The target is the N-terminal domain of a NifU-like protein from Marfavirus, part of a family associated with iron-sulfur cluster assembly. The site is a helix near the end of its chain, together with the strands alongside.

Here is the target: MKTVEIQRHIIAHVQVEVSNGYTQDLMIEVRGSTIFFRSRGKCTECNTMAAKAHAGKAINAAVALIPEMCDYERNEIGRLVLGLI

And here is the starting antibody Fv: VH: EVQLVESGGGLVQPGGSLRLSCATSGYTFTSYVIHWMRQAPGKGLEWVAGIAPKFRLTSHNQRFMDRFTISVDKSTSTAYMQMNSLRAEDTAVYYCARLDVPYDNEAIKYFDVWGQGTLVTVSS VL: DIQMTQSPSSLSASVGDRVTITCRASQDIDGELNWYQQKPGKAPKLLIYYADRLQSGVPSRFSGSGSGTDYTLTISSLQPEDFATYYCQQVEATPWTFGQGTKVEIK

Predicted starting complex, target first:
């Protein structure tokens, strides 16, 4: 259907490493031009175009939910999200 | 040495299904993104879909989104593409390729390693 | 979708010639363009990424340039092993798209 664009709704559920070796649940959802991050009943977001311009936008959204996330996990979120959009 | 090896191609009738494999070696599987491209005989390249194995997060060319799905097996460092409801127009060589995004926070993306390809022929 | 148009579709040149291939995007892609070489029966090989950055192991006779919508691949002195088809690819927005290809033939 050329007159209707249906964005793929992508949901990923991961456990990310935080300080002291513990893990925390993170949900990543792409809906339209927005990337949502959810953890512990909270939600943050960034725009896909902003994330393409600067991987730090996706990292900042995730860190706002899980400020104790280790540096490796933060960098991986940014890099790997960019590899899909 | 980094290697990607596709397998699972072959001859299938219209309406049939195939599962392609992309076996990877020589690098940390969860540190890169894997994408599938295809090339019909005598034609150019077309992006099909990609997956970040660490998160199992996927991205699809909407042209294929209802028929092709991708997945990974982290324990064997292998990516898969399940192709259903195949049509003659899906006849192509299918490639998997590794995508890198450098750590310097630039939005630089490139496919630095490709597999050799696996041929899928869909004919009556 | 962003359409990528290459020119020319094919060309013939002699060893030692300077070869220029152009790629035009239907909208600004902000330098997010890669160049690949493909020989018959082989997978594509990355030559240039981010418009003008040379991939490791690629001969320095290959170079890329351009910005906005217009991009160029140059081979400064064509060698016999450069007989291949060349593709540009934009990675600015999904679906990521390739040009239709430019076949380079050695006279």
């Amino acid at each position: 259907m050329k007159t209707v664009e249906i964005q793929r709704h992508i949901i990923a559920h991961v456990q990310v490493e935080v300080s002291n070796g513990y893990t925390q649940d993170l949900m990543i959802e792409v809906r339209g031009s927005t990337i949502f991050f959810r953890s512990r009943g909270k939600c943050t977001e960034c725009n896909t175009m902003a994330a393409k311009a600067h991987a730090g936008k996706a990292i900042n959204a995730a860190v706002a939910l899980i400020p104790e996330m280790c540096d490796y996990e933060r960098n991986e979120i940014g890099r790997l999200v960019l590899g899909l959009i | 040495e980094v290697q990607l090896v596709e397998s699972g191609g072959g001859l299938v009738q219209p309406g049939g299904s195939l599962r392609l494999s992309c076996a990877t070696s020589g690098y940390t599987f969860t540190s890169y993104v894997i994408h599938w491209m295809r090339q019909a005989p005598g034609k150019g390249l077309e992006w099909v879909a990609g997956i970040a194995p660490k998160f199992r997060l996927t991205s699809h060319n909407q042209r294929f989104m209802d028929r092709f799905t991708i997945s990974v097996d982290k324990s064997t460092s292998t990516a898969y593409m399940q192709m259903n409801s195949l049509r003659a127009e899906d006849t192509a060589v299918y490639y998997c390729a590794r995508l890198d995004v450098p750590y310097d926070n630039e939005a630089i993306k490139y496919f630095d390693v490709w597999g050799q390809g696996t041929l899928v022929t869909v004919s009556s | 979708d962003i359409q990528m148009t290459q020119s020319p579709s094919s060309l013939s040149a002699s060893v030692g010639d300077r070869v220029t291939i152009t790629c035009r995007a239907s909208q600004d892609i902000d330098g997010e363009l890669n160049w690949y070489q493909q020989k018959p029966g082989k997978a594509p090989k990355l030559l240039i990424y981010y418009a003008d950055r040379l991939q490791s192991g690629v001969p320095s006779r290959f170079s890329g340039s351009g910005s906005g919508t217009d991009y160029t691949l140059t081979i400064s002195s064509l060698q016999p092993e450069d007989f291949a088809t060349y593709y540009c690819q934009q990675v600015e927005a999904t679906p990521w798209t390739f040009g239709q290809g430019t076949k380079v033939e050695i006279k």

We number each chain sequentially. Every structure and binding outcome we discuss comes from computation, and none from measurement.

## Step 1: heavy-chain Y103H

Relative to the starting design, our current lead, heavy-chain Y103H is predicted to make binding neither stronger nor weaker. The tyrosine in CDR-H3 rests against target Asn75 and Arg79. The smaller histidine keeps only Arg79, while light-chain Glu32 gains a salt bridge to target Lys52. Perhaps these changes cancel. We keep the tyrosine.

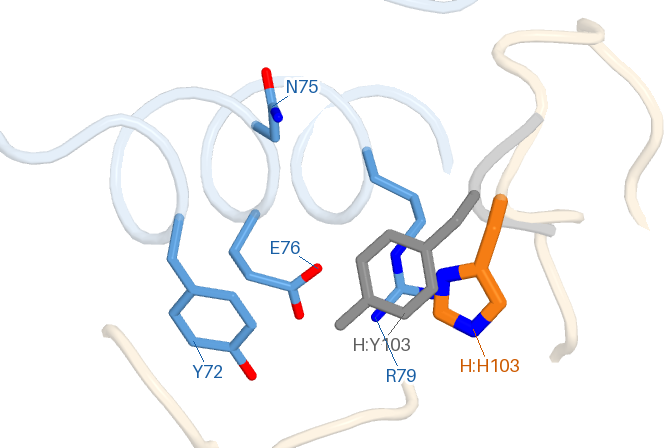
Heavy-chain Y103H near target Asn75 and Arg79, with the old side chain gray, the new one orange and the target blue. The close-ups each come from a single predicted structure, whose polar contacts are dashed; only those that persist from model to model count as bonds in the text.

## Step 2: heavy-chain L57H

In this model, heavy-chain L57H appears to leave the antibody far worse at binding. The CDR-H2 leucine sits against target Ile10, Ala12 and Leu84, and with histidine no reliable complex emerges. A polar ring probably suits that greasy patch poorly, so leucine stays.

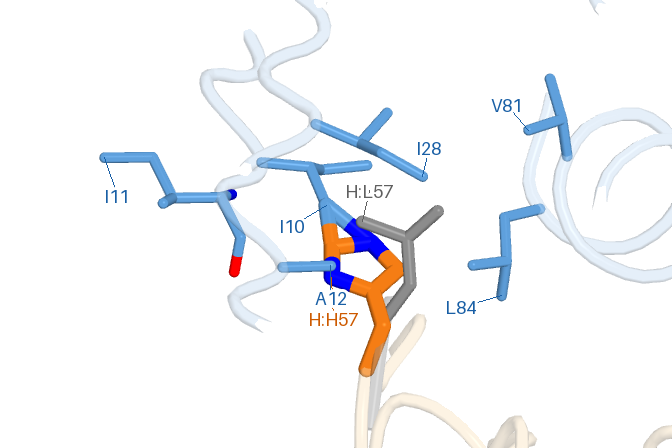
Heavy-chain L57H beside target Ile10, Ala12 and Leu84.

## Step 3: heavy-chain H35F

The heavy-chain H35F substitution sharply reduces predicted affinity. This CDR-H1 histidine hydrogen-bonds to the backbone of target Gly83, which phenylalanine cannot do. That loss is a plausible cause, though the variant's position is too uncertain to tell. We drop it.

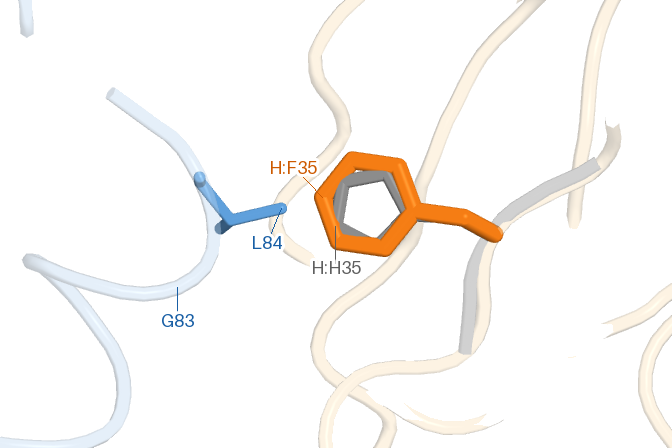
Heavy-chain H35F, laid onto the earlier pose, by target Gly83 and Leu84.

## Step 4: heavy-chain F55P, D100N and A107F

Next come heavy-chain F55P, D100N and A107F: by prediction, a much worse binder. Proline removes a ring that spans target Val14, Ile28, Glu76, Ile77 and Leu80. Asparagine gives up a salt bridge to target Arg79, and phenylalanine adds bulk where alanine meets target Lys52. The docking becomes uncertain and we cannot apportion blame. None is kept.

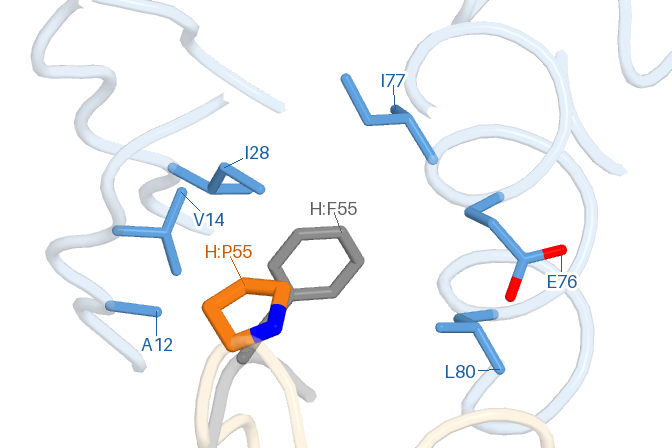
Heavy-chain F55P, laid onto the earlier pose, near target Val14, Ile77 and Leu80.

## Step 5: heavy-chain L57V

If heavy-chain L57V is made, binding is expected to be far poorer. Valine is still nonpolar, yet it yields no dependable structure. Being shorter, it may fail to reach across target Ile10, Ala12 and Leu84, suggesting that greasiness alone is insufficient. Leucine remains.

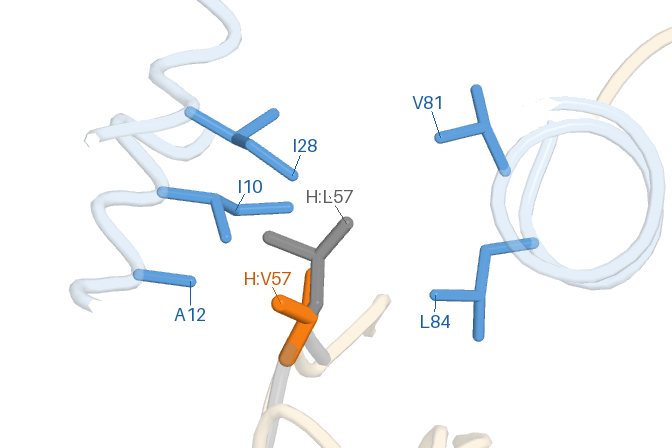
Heavy-chain L57V, laid onto the earlier pose, facing target Ile10, Ala12 and Leu84.

## Step 6: heavy-chain T30F, V101F and Y103L

With heavy-chain T30F, V101F and Y103L included, the antibody is predicted to underperform the current lead. Thr30 only grazes the target, but Val101 fits against target Arg79 and Leu82, and Tyr103 against Asn75 and Arg79. The new rings might crowd the helix, although the unsettled model cannot show this. We leave all three behind.

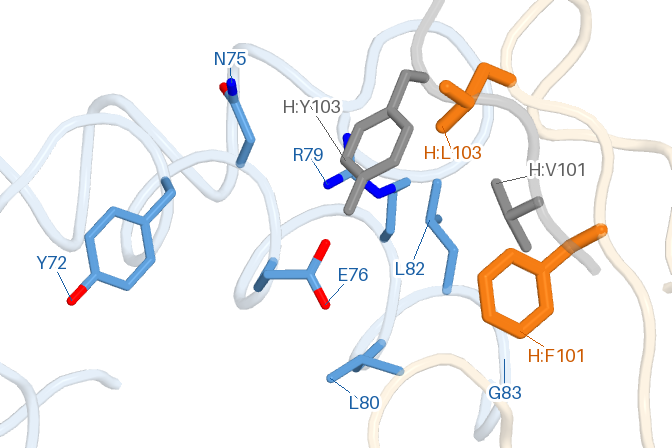
Heavy-chain Y103L and V101F around target Asn75, Arg79 and Leu82.

## Step 7: heavy-chain S59F, light-chain T94Y and W96Y

Heavy-chain S59F with light-chain T94Y and W96Y makes the modelled interaction much weaker. The original residues surround the target's last two residues, Leu84 and Ile85, with the serine hydrogen-bonding to the Leu84 backbone. Replacing two small side chains with rings may overfill this space. No convincing pose results, and the lead stands.

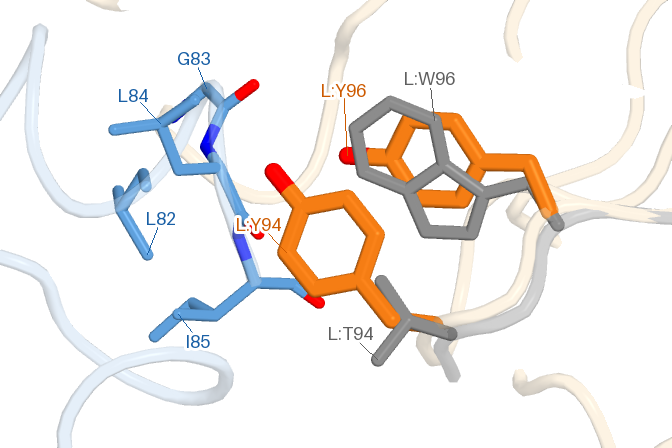
Light-chain T94Y and W96Y, laid onto the earlier pose, near target Leu84 and Ile85.

## Step 8: heavy-chain F55L, L57Y and L99P

Heavy-chain F55L, L57Y and L99P appear, in this model, to leave a far worse binder. The first two reshape CDR-H2's hydrophobic contact with the target's strands and helix. The third puts proline where leucine touches target Gly83. Any could explain the unresolved docking, and all are discarded.

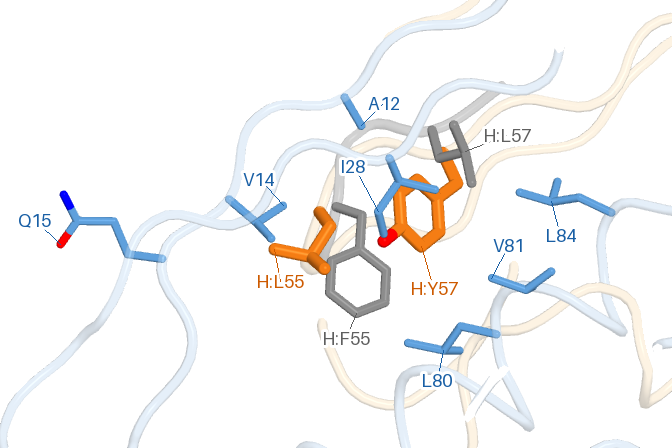
Heavy-chain L57Y and F55L, laid onto the earlier pose, by target Ala12, Val14 and Leu84.

## Step 9: heavy-chain F55Y

The heavy-chain F55Y substitution enhances predicted affinity. The ring still lies against target Val14, Ile77 and Leu80, and although it loses Ile28 and Glu76, it gains a hydrogen bond to Glu73. Tyrosine seems well matched to a hydrophobic patch with an acidic rim. This becomes the current lead.

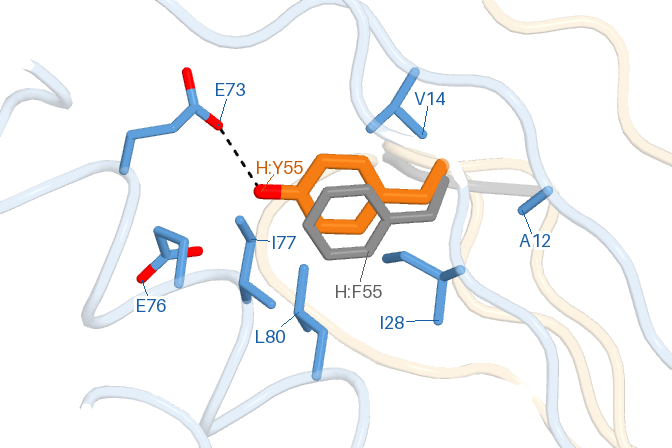
Heavy-chain F55Y among target Val14, Glu73, Ile77 and Leu80.

## Step 10: heavy-chain V33M

Now take heavy-chain V33M, which the model rates a much worse binder. This CDR-H1 valine nestles against target Leu80, Gly83 and Leu84, and methionine gives no trustworthy arrangement. The helix probably comes too close for a longer side chain, so we retain valine.

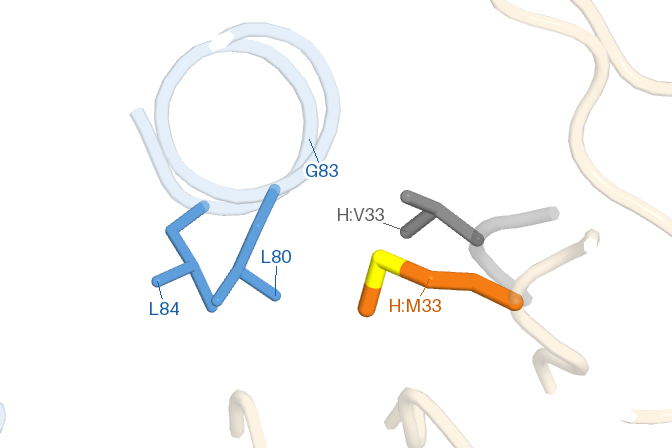
Heavy-chain V33M against target Leu80, Gly83 and Leu84.

## Step 11: heavy-chain G50L, L99N and D104Y

If we make heavy-chain G50L, L99N and D104Y, predicted binding is far poorer. Gly50 and Asp104 scarcely reach target Leu84 and Ala55, respectively, while Leu99 contacts Gly83. Added bulk or misplaced polarity could be responsible, but the variant cannot be placed with confidence. The lead is unchanged.

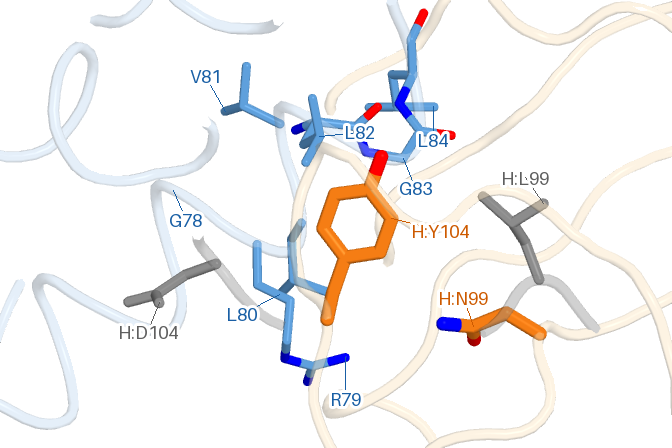
Heavy-chain D104Y and L99N, laid onto the earlier pose, with target Arg79, Leu82 and Gly83.

## Step 12: heavy-chain A52I, L57M and E106W

As long as it carries heavy-chain A52I, L57M and E106W, the antibody is expected to outbind the current lead by a wide margin. Isoleucine presses on target Leu80, Val81 and Leu84, where alanine in the lead only brushes the helix. Methionine, flexible and nonpolar like leucine, keeps target Ala12 and Leu84 and trades Ile10 for Ile28 and Val81.

In CDR-H3, a glutamate that hardly makes contact becomes a tryptophan lying against target Ala55, Gly56, Ile59, Asn75, Gly78, Arg79 and Leu82. The target's alanine and glycines plausibly leave room for its broad ring. Heavy-chain Tyr103 also gains a hydrogen bond to target Glu76, while a few contacts elsewhere lapse. Fuller packing likely explains the gain, but no substitution earns individual credit. All three go forward.

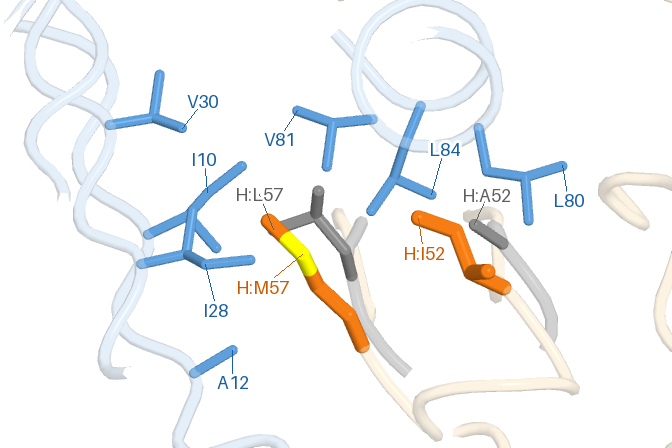
Heavy-chain L57M and A52I beside target Ala12, Ile28, Val81 and Leu84.

## Step 13: heavy-chain L99V and D100T, light-chain W96F

Relative to the current lead, heavy-chain L99V and D100T with light-chain W96F make the computed interaction stronger. Asp100 has by now nearly lost target Arg79, and threonine forms a hydrogen bond to it. Valine draws back from target Gly83, while phenylalanine keeps Ile85 but releases Leu84.

Heavy-chain Val33, Tyr55 and Val101 pick up packing on target Leu84, Leu80 and Leu82, respectively, although heavy-chain Ser31 and Ser59 lose hydrogen bonds. The smaller side chains may let the helix settle more snugly. We adopt the set.

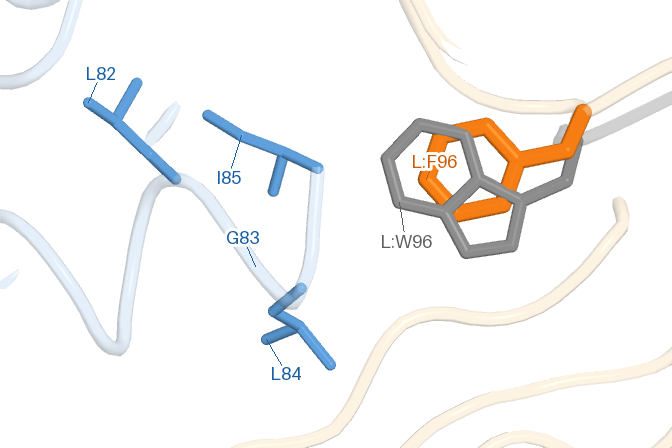
Light-chain W96F near target Leu84 and Ile85.

## Step 14: heavy-chain Y32D and I51D, light-chain F96P

In this model, heavy-chain Y32D and I51D with light-chain F96P appear to leave binding far worse. Proline removes the ring against target Ile85. Tyr32 and Ile51 make little contact, but charges there might disturb the antibody's own loops. Without a credible pose, this remains conjecture. None is retained.

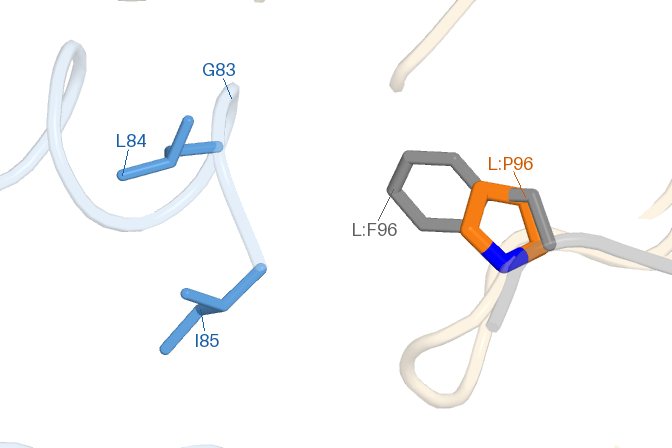
Light-chain F96P, laid onto the earlier pose, by target Leu84 and Ile85.

## Step 15: heavy-chain Y55W, S59P and Y103F

Together, heavy-chain Y55W, S59P and Y103F greatly reduce predicted affinity. They remove the hydroxyls of Tyr55, which bonds to target Glu73, and Tyr103, which bonds to Glu76 and Arg79. Proline also replaces the serine against target Leu84. Any of these may matter, and the complex is poorly defined. We keep the lead.

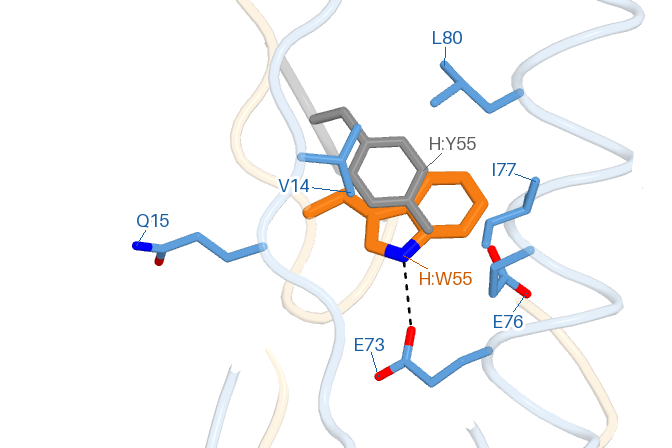
Heavy-chain Y55W near target Val14, Glu73 and Ile77.

## Step 16: heavy-chain K54Y and Y55A, light-chain T94R

Consider heavy-chain K54Y and Y55A with light-chain T94R: again a much worse binder in the model. Lys54 lies against target Glu73 and Leu80, and alanine strips away the neighboring ring. Light-chain Thr94 hydrogen-bonds to target Arg8 and holds Ile85, so arginine could bring like charges together. No firm pose separates these explanations, and we set the trio aside.

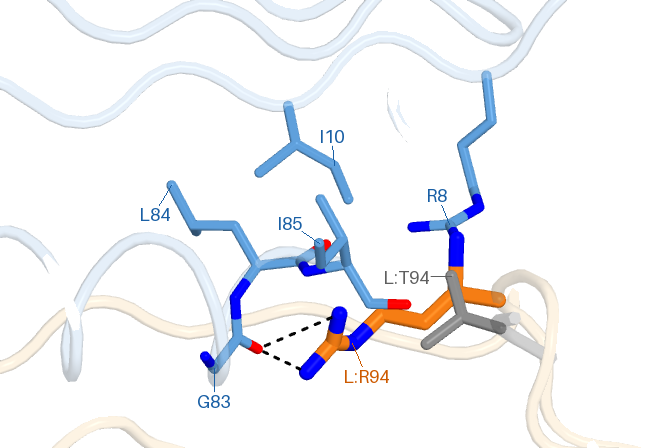
Light-chain T94R beside target Arg8 and Ile85.

## What this target wants

The best design comes from step 13, with a confidently modelled interface and far better predicted binding than the start. It carries heavy-chain A52I, F55Y, L57M, L99V, D100T and E106W, plus light-chain W96F.

Here is its sequence: VH: EVQLVESGGGLVQPGGSLRLSCATSGYTFTSYVIHWMRQAPGKGLEWVAGIIPKYRMTSHNQRFMDRFTISVDKSTSTAYMQMNSLRAEDTAVYYCARVTVPYDNWAIKYFDVWGQGTLVTVSS VL: DIQMTQSPSSLSASVGDRVTITCRASQDIDGELNWYQQKPGKAPKLLIYYADRLQSGVPSRFSGSGSGTDYTLTISSLQPEDFATYYCQQVEATPFTFGQGTKVEIK

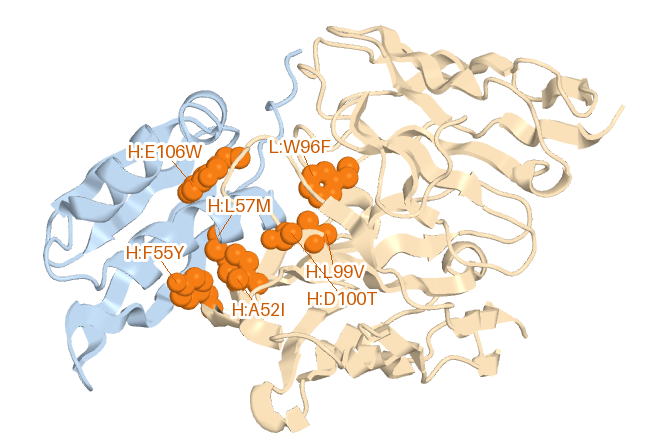
The final complex, with the target pale blue, the antibody pale orange and changed side chains as orange spheres.

The predictions favor close nonpolar packing around target Leu80 through Ile85: compact valine at heavy-chain 33, isoleucine at 52, a long, flexible hydrophobe at 57 and an aromatic ring at light-chain 96. Heavy-chain Trp106 extends that coverage toward target Ala55 and Gly56, though its benefit, like that of Ile52, Met57 and Phe96, is seen only in combination.

They also favor well-placed polar partners. On the heavy chain, Tyr55 bonds to target Glu73, His35 to the Gly83 backbone, and Thr100 and Tyr103 to Arg79. Light-chain Glu32 and Glu92 pair with target Lys52, and light-chain Thr94 bonds to Arg8.

What they disfavor most clearly, on the heavy chain, is lengthening Val33 to methionine, replacing His35 with a nonpolar ring, or putting a short or polar side chain at position 57.